Designing a minibinder against RibT

A tyrosine on one helix of RibT, a riboflavin biosynthesis protein from Bacillaceae, offers a binder both an aromatic ring to lean on and a hydroxyl for hydrogen bonding. Neighbouring helical residues and several loops complete the site. All structures and binding effects described here are computed, and none has been measured.

The target sequence is: MLIPYKKEYEKIAMGLLSFMPGEKKVQKIQQTIDHYRASNTWHLYLWRNEDGRFVGVVGVEESDDCVYLRDLTVDPSYRNEGIANKMVKDTEVLWKTELTGTTTTHYFLEHCKEKDKHEKKGES

The starting binder, 63 residues long, is: NESPKILVITFVFPFMDSDGSVDYDRVLRLAEDEGVEDAEEIVEEVKGMSLSEMKRRLDDYIN

Co-folded model of the target and the binder:
């Protein structure tokens, strides 16, 4: 389930953000969290699994016309459980809109949409 | 590491036209702007990859 970021989750969120693609220095990850915390339009969520562990993170930027997916990652030990797709779906429900991809998240967002279509094929 | 290469691969898809061609000059510029070390070398490596391999690598990285 999506849990809004709180200061007490900072170390866990930094660990999860370090799994984003690219070179992740501690200072850059800290700057990312500081931006989410200071901004009224950037929002960070953690994903808590059934065992109560935080295993993913999703970050969005609210804009006039859309909501951008800025960060999306899943702990490597918990991949292949469909967690990324669940985070995207629940975030879209929370914001009542489809997410818009950035240059970094475009492929992952389109991949989640393709899985959603496949899962809903048998439903009417 | 492979992490910078994965980042550059993510840049391919938003700059891909409907015919499958990729604006690799824009990919390179974005990689440089993001501070990717050896961006030109990494972009040349990515240009040599098939689309299927790019997708497989991204899928393995997130899913």

In the starting model, the binder's first helix runs from target Pro21 and Gly22 to target Thr103 and His106. Its fourth helix lies against that tyrosine, Tyr107, and the target's Phe108. Each round mutates the working design, meaning the best binder so far, and is judged against it.

What happens when Phe11Val, Pro14Val and Lys55Ile are made together? The predicted effect is negative. The original residues touch target Thr103, His106 and Tyr107, whereas the variant cannot be placed reliably. Losing the phenyl ring against Thr103 may matter, but the three mutations cannot be judged separately.

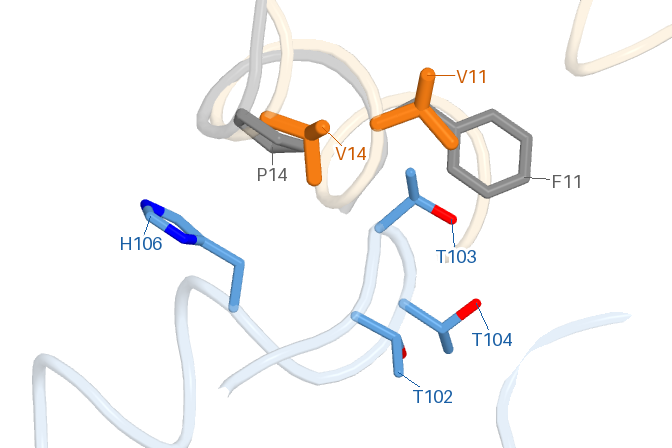
Pro14Val and Phe11Val are laid onto the earlier design's pose near target Thr102, Thr103, Thr104 and His106, with old side chains gray, new ones orange and target residues blue. These views use one predicted model apiece and draw its polar contacts as dashes; the description keeps to bonds found in a majority of the models.

How do Pro4His, Leu7Thr and Phe13Val fare, all in the first helix? The modelled interface deteriorates, and no dependable binding geometry emerges. Pro4 only grazes target Gly22, but Leu7 covers target Pro21 and Gly22, and Phe13 rests on target Tyr107. Shrinking those two plausibly removes useful nonpolar surface.

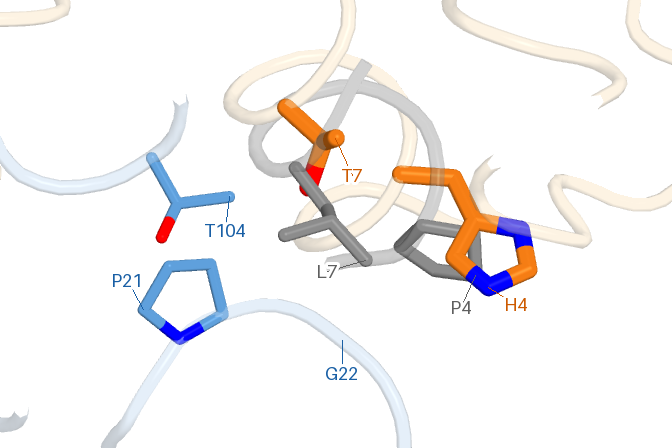
Leu7Thr and Pro4His are shown beside target Pro21, Gly22 and Thr104.

What does Phe13Met do alone? Its predicted effect is negative. A flexible chain replaces the ring that meets target Tyr107, and the binder's placement becomes uncertain. In this sequence, at least, the ring seems to help.

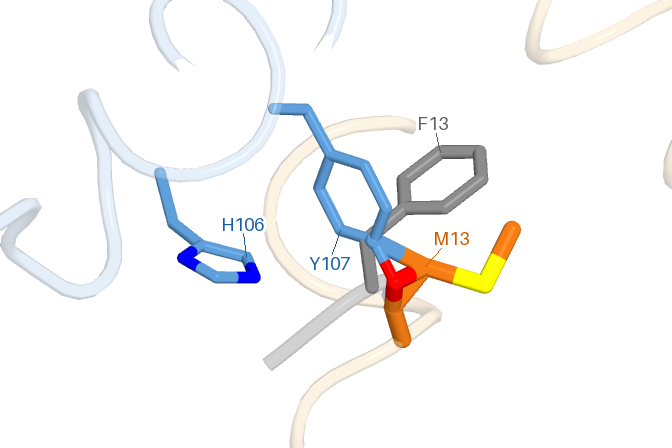
Phe13Met is shown with target His106 and Tyr107.

And Leu7Arg? The modelled interface deteriorates, with no trustworthy arrangement to inspect. Leucine lies on target Pro21 and Gly22, which have no charged side chain to pair with arginine, so a hydrophobic residue probably suits this spot better. The starting sequence remains the working design.

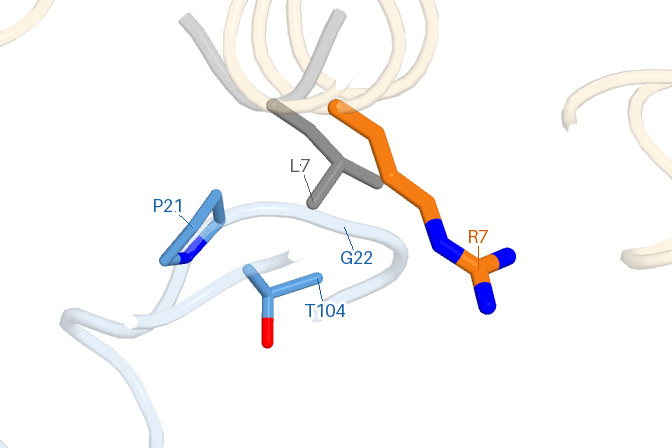
Leu7Arg appears next to target Pro21, Gly22 and Thr104.

What if Phe13Met comes with Pro14Tyr and Asp59Ile? The modelled interface improves greatly, and all three mutations enter the working design. Met13 stays against target Tyr107. Tyr14 keeps proline's contacts with target Thr103 and His106 and extends to Thr102. In the fourth helix, Ile59 gives up aspartate's hydrogen bond to target Tyr107 but nestles among the rings of Tyr107, Phe108 and His111. Elsewhere, binder Asn63 gains a backbone hydrogen bond to target Gly82, while some packing is lost, including that of binder Leu58 on target Phe108.

A broader side chain at 14 and a nonpolar one at 59 are plausible causes, since Phe13Met alone was unfavorable, but this round isolates neither.

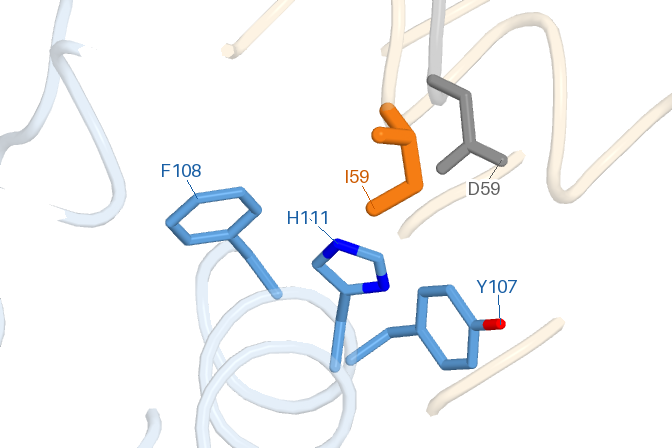
Asp59Ile is shown among target Tyr107, Phe108 and His111.

How does this design respond to Ser3Arg and Thr10Tyr? The predicted effect is strongly negative, and the complex loses any well-defined arrangement. Ser3 hydrogen-bonds to the backbone of target Met20 and Gly22, and Thr10 sits against target Thr104. Both are small residues close to the target, where bulky replacements may not fit.

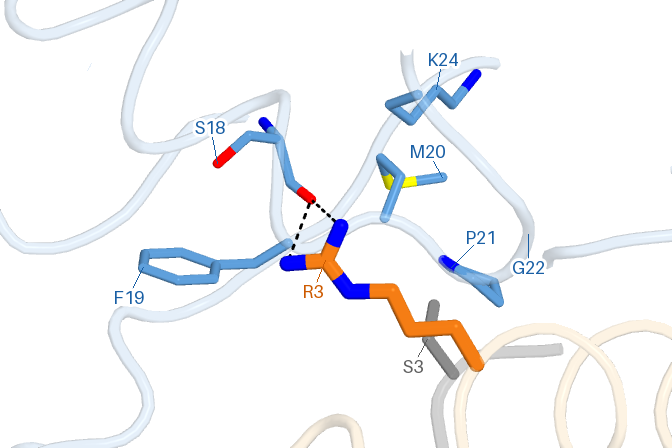
Ser3Arg is shown by target Phe19, Met20, Pro21 and Gly22.

What about Leu7Asn, Thr10His and Ile59Gln? The modelled interface deteriorates sharply, leaving no reliable new contacts to read. Polar amides replace the hydrocarbon facing target Pro21 and the target's Tyr107, Phe108 and His111, while a larger residue faces target Thr104. Burying amides without partners is costly, though any of the three mutations could be responsible.

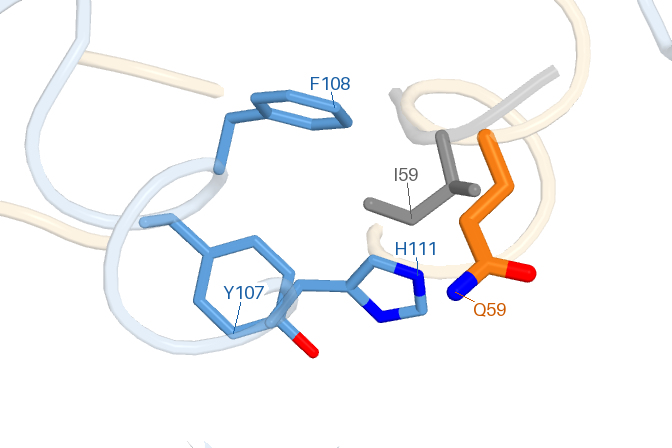
Ile59Gln is laid onto the earlier design's pose beside target Tyr107, Phe108 and His111.

What follows from Ile62Phe, at the end of the fourth helix? The predicted effect is positive, and the mutation is kept. Isoleucine touches target Leu72 and Phe108, whereas phenylalanine spans from Phe108 to target Pro21. Binder Leu58 regains Phe108, although binder Ile59 loses it and binder Asn63 lets go of target Gly82. This gain belongs to a single mutation, probably because the larger ring links two nonpolar parts of the site.

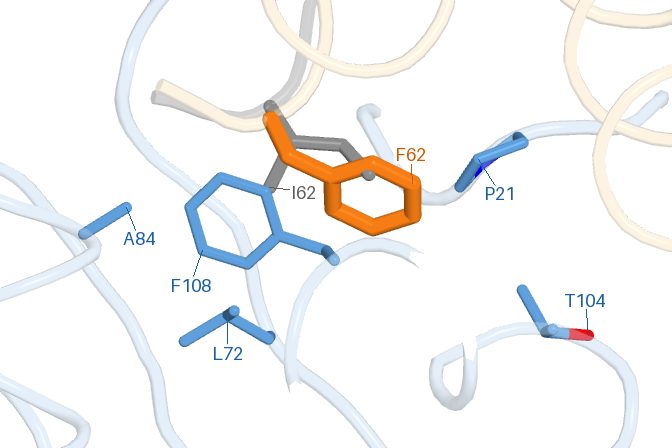
Ile62Phe is shown with target Pro21, Leu72, Ala84, Thr104 and Phe108.

Where do Phe11Leu, Lys55Arg and Leu58Glu lead? The modelled interface deteriorates badly. Leu11 hardly reaches target Thr103, and Arg55 does not hold lysine's contact with target Tyr107. Glu58 still meets Tyr107 but no longer target Phe108. Binder Leu30 and Ile59 also lose contacts, and a new one between binder Phe15 and Thr103 apparently does not compensate. A carboxylate beside aromatic rings is a likely liability, although the blame may be shared.

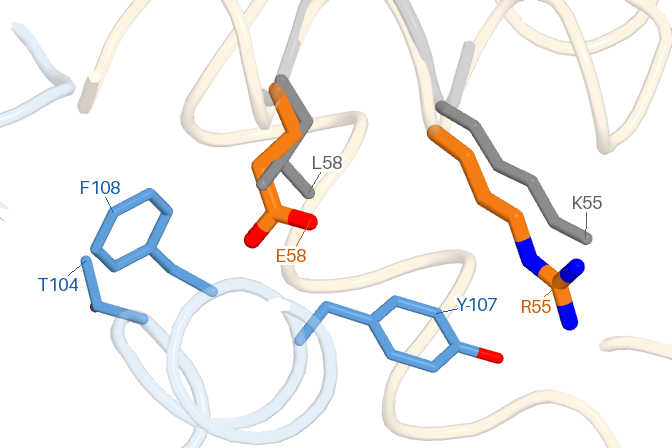
Leu58Glu and Lys55Arg appear with target Thr104, Tyr107 and Phe108.

What comes of Pro4Leu, Thr10Ala and Tyr61Trp? The predicted effect is roughly neutral, so the working design stays as it is. Leu4 settles against target Gly22 and Glu23, which proline only brushed, and Ala10 still meets target Thr104. Trp61 preserves the hydrogen bond to the backbone of target Phe19, the packing on target Pro21 and its own backbone hydrogen bond to target Arg79, but stops packing against Arg79. Each change may be minor, or they may cancel.

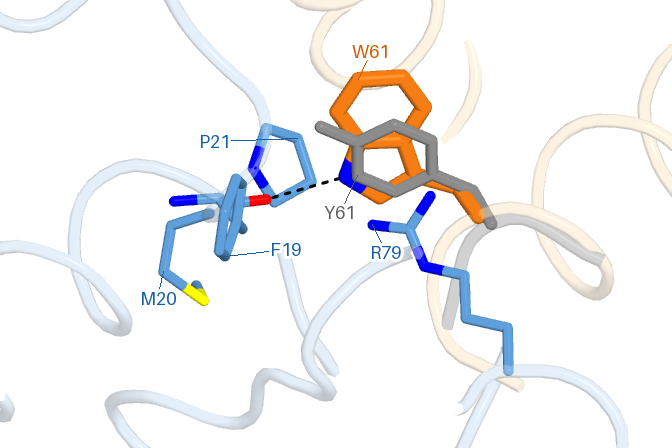
Tyr61Trp is shown beside target Phe19, Met20, Pro21 and Arg79.

How does the fourth helix take Leu58Lys and Phe62Pro? The predicted effect is very negative, and the model finds no convincing way to seat the binder. Both original residues pack against target Phe108, with Leu58 also on target Tyr107 and Phe62 on target Pro21. Lysine brings charge to this patch, while proline removes the ring and may distort the helix end.

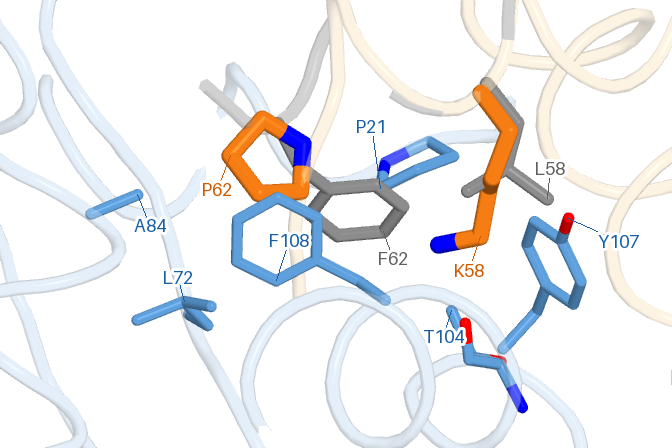
Leu58Lys and Phe62Pro are laid onto the earlier design's pose near target Pro21, Leu72, Tyr107 and Phe108.

What if Thr10Ala is paired with Ser21Arg? The modelled interface is essentially unchanged, and neither mutation is carried forward. Alanine keeps the contact with target Thr104, and binder position 21, in a loop, has no lasting contact with the target before or after. The threonine hydroxyl at position 10 therefore looks dispensable.

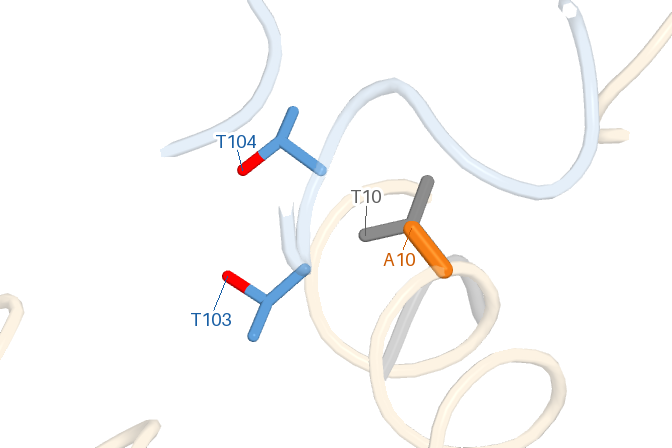
Thr10Ala is shown next to target Thr103 and Thr104.

What is the result of Tyr61Arg? The modelled interface deteriorates severely. The hydrogen bonds to target Phe19 and Arg79 survive, but the packing on target Pro21 and Arg79 disappears, and the new positive charge sits close to that of Arg79. Binder Leu58 also slips off target Phe108. Hydrogen bonds alone seem insufficient here, with lost ring packing and repulsion both likely costs.

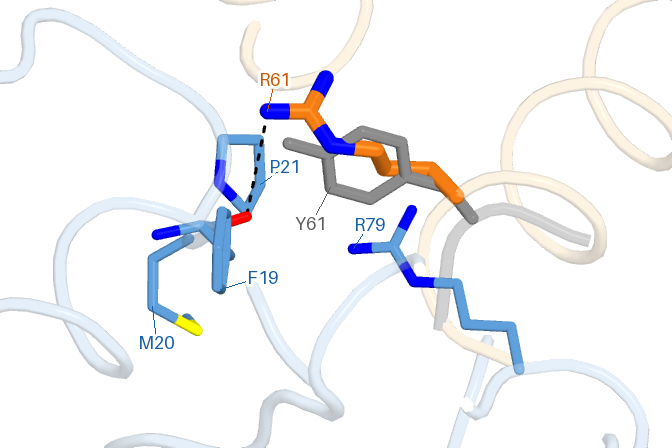
Tyr61Arg appears with target Phe19, Met20, Pro21 and Arg79.

And Leu58Ile together with Tyr61Trp? The modelled interface improves, and both join the working design. Ile58 touches target Tyr107 but gives up target Phe108. Trp61 again keeps tyrosine's hydrogen bonds and its contact with target Pro21, without the packing on target Arg79. Binder Glu34 gains a backbone hydrogen bond to target Lys28. These contacts do not clearly explain the gain, and since Tyr61Trp also appeared in a neutral combination, neither mutation can take the credit alone.

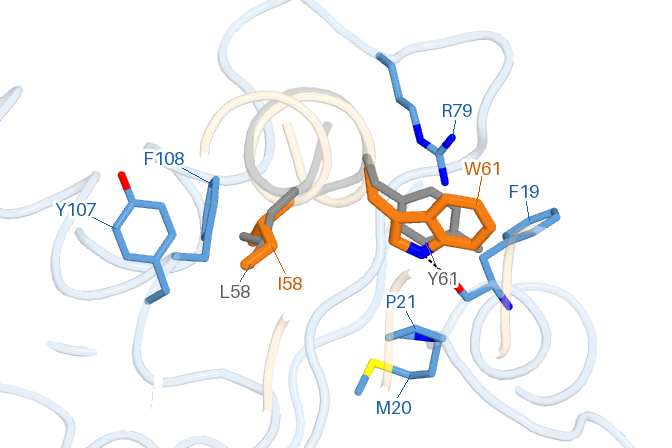
Tyr61Trp and Leu58Ile are shown with target Phe19, Pro21, Arg79, Tyr107 and Phe108.

What does Tyr14Gln bring? A large negative predicted effect. Glutamine still touches target Thr103 and His106 and even adds a hydrogen bond to His106, but it loses target Thr102, and the bond from binder Glu34 to target Lys28 goes too. The ring's broad coverage appears to be worth more than an extra polar contact.

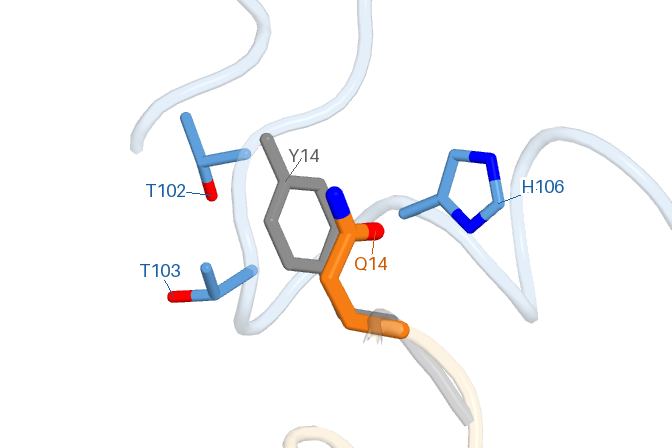
Tyr14Gln is shown against target Thr102, Thr103 and His106.

What happens when Tyr14Gln is combined with Gly35Arg and Ile59Trp? The modelled interface deteriorates greatly, and the binder has no settled position. Gly35, in a loop, only skims target Glu23, while Ile59 lies against target Tyr107 and His111, where tryptophan may be too bulky. Tyr14Gln is already very unfavorable alone, so little can be concluded about its companions.

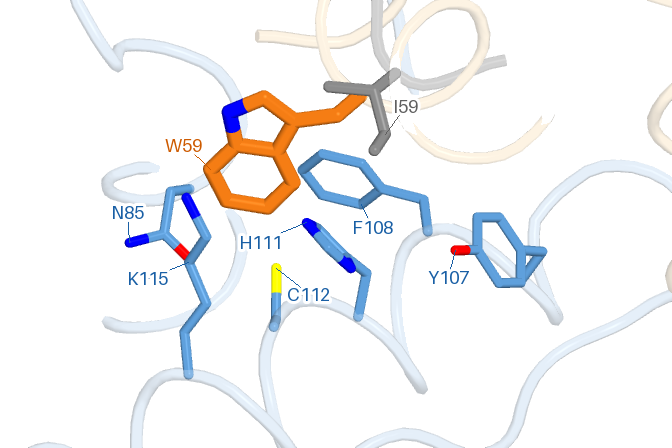
Ile59Trp is shown near target Tyr107, Phe108, His111 and Lys115.

The best design overall carries Phe13Met, Pro14Tyr, Leu58Ile, Asp59Ile, Tyr61Trp and Ile62Phe. Its modelled interface is greatly improved over the start and is predicted with confidence.

Its sequence is: NESPKILVITFVMYFMDSDGSVDYDRVLRLAEDEGVEDAEEIVEEVKGMSLSEMKRRIIDWFN

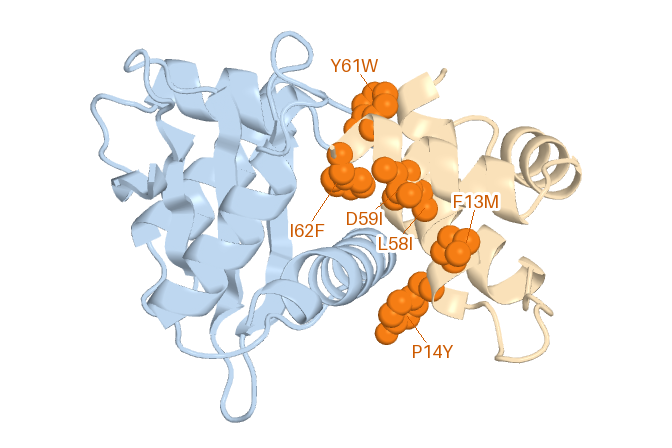
The whole final complex is shown with the target pale blue, the binder pale orange and the side chains that differ from the start as orange spheres.

So what does this target want from a binder? In the fourth helix, the predictions favor aliphatic side chains at 58 and 59 against target Tyr107, and phenylalanine at 62, which in the final model meets target Pro21, Leu72 and Phe108. At 61 they favor tyrosine or tryptophan, rings that cover Pro21 while hydrogen-bonding to the backbone of target Phe19.

In the first helix, they favor tyrosine at 14 across target Thr102, Thr103 and His106, and leucine at 7 on target Pro21 and Gly22. Evidence from combined mutations also supports serine at 3, a small residue at 10 and phenylalanine at 11. Methionine at 13 is accommodated alongside Tyr14 and Ile59, but is unfavorable on its own.

The predictions argue against charge at 7 or 58, arginine at 61, glutamine at 14 and, less certainly, proline at 62 or bulk at 3 and 10. Above all, they favor covering the target's rings and proline with well-fitted nonpolar surface, and keeping that coverage even when a hydrogen bond is offered in exchange.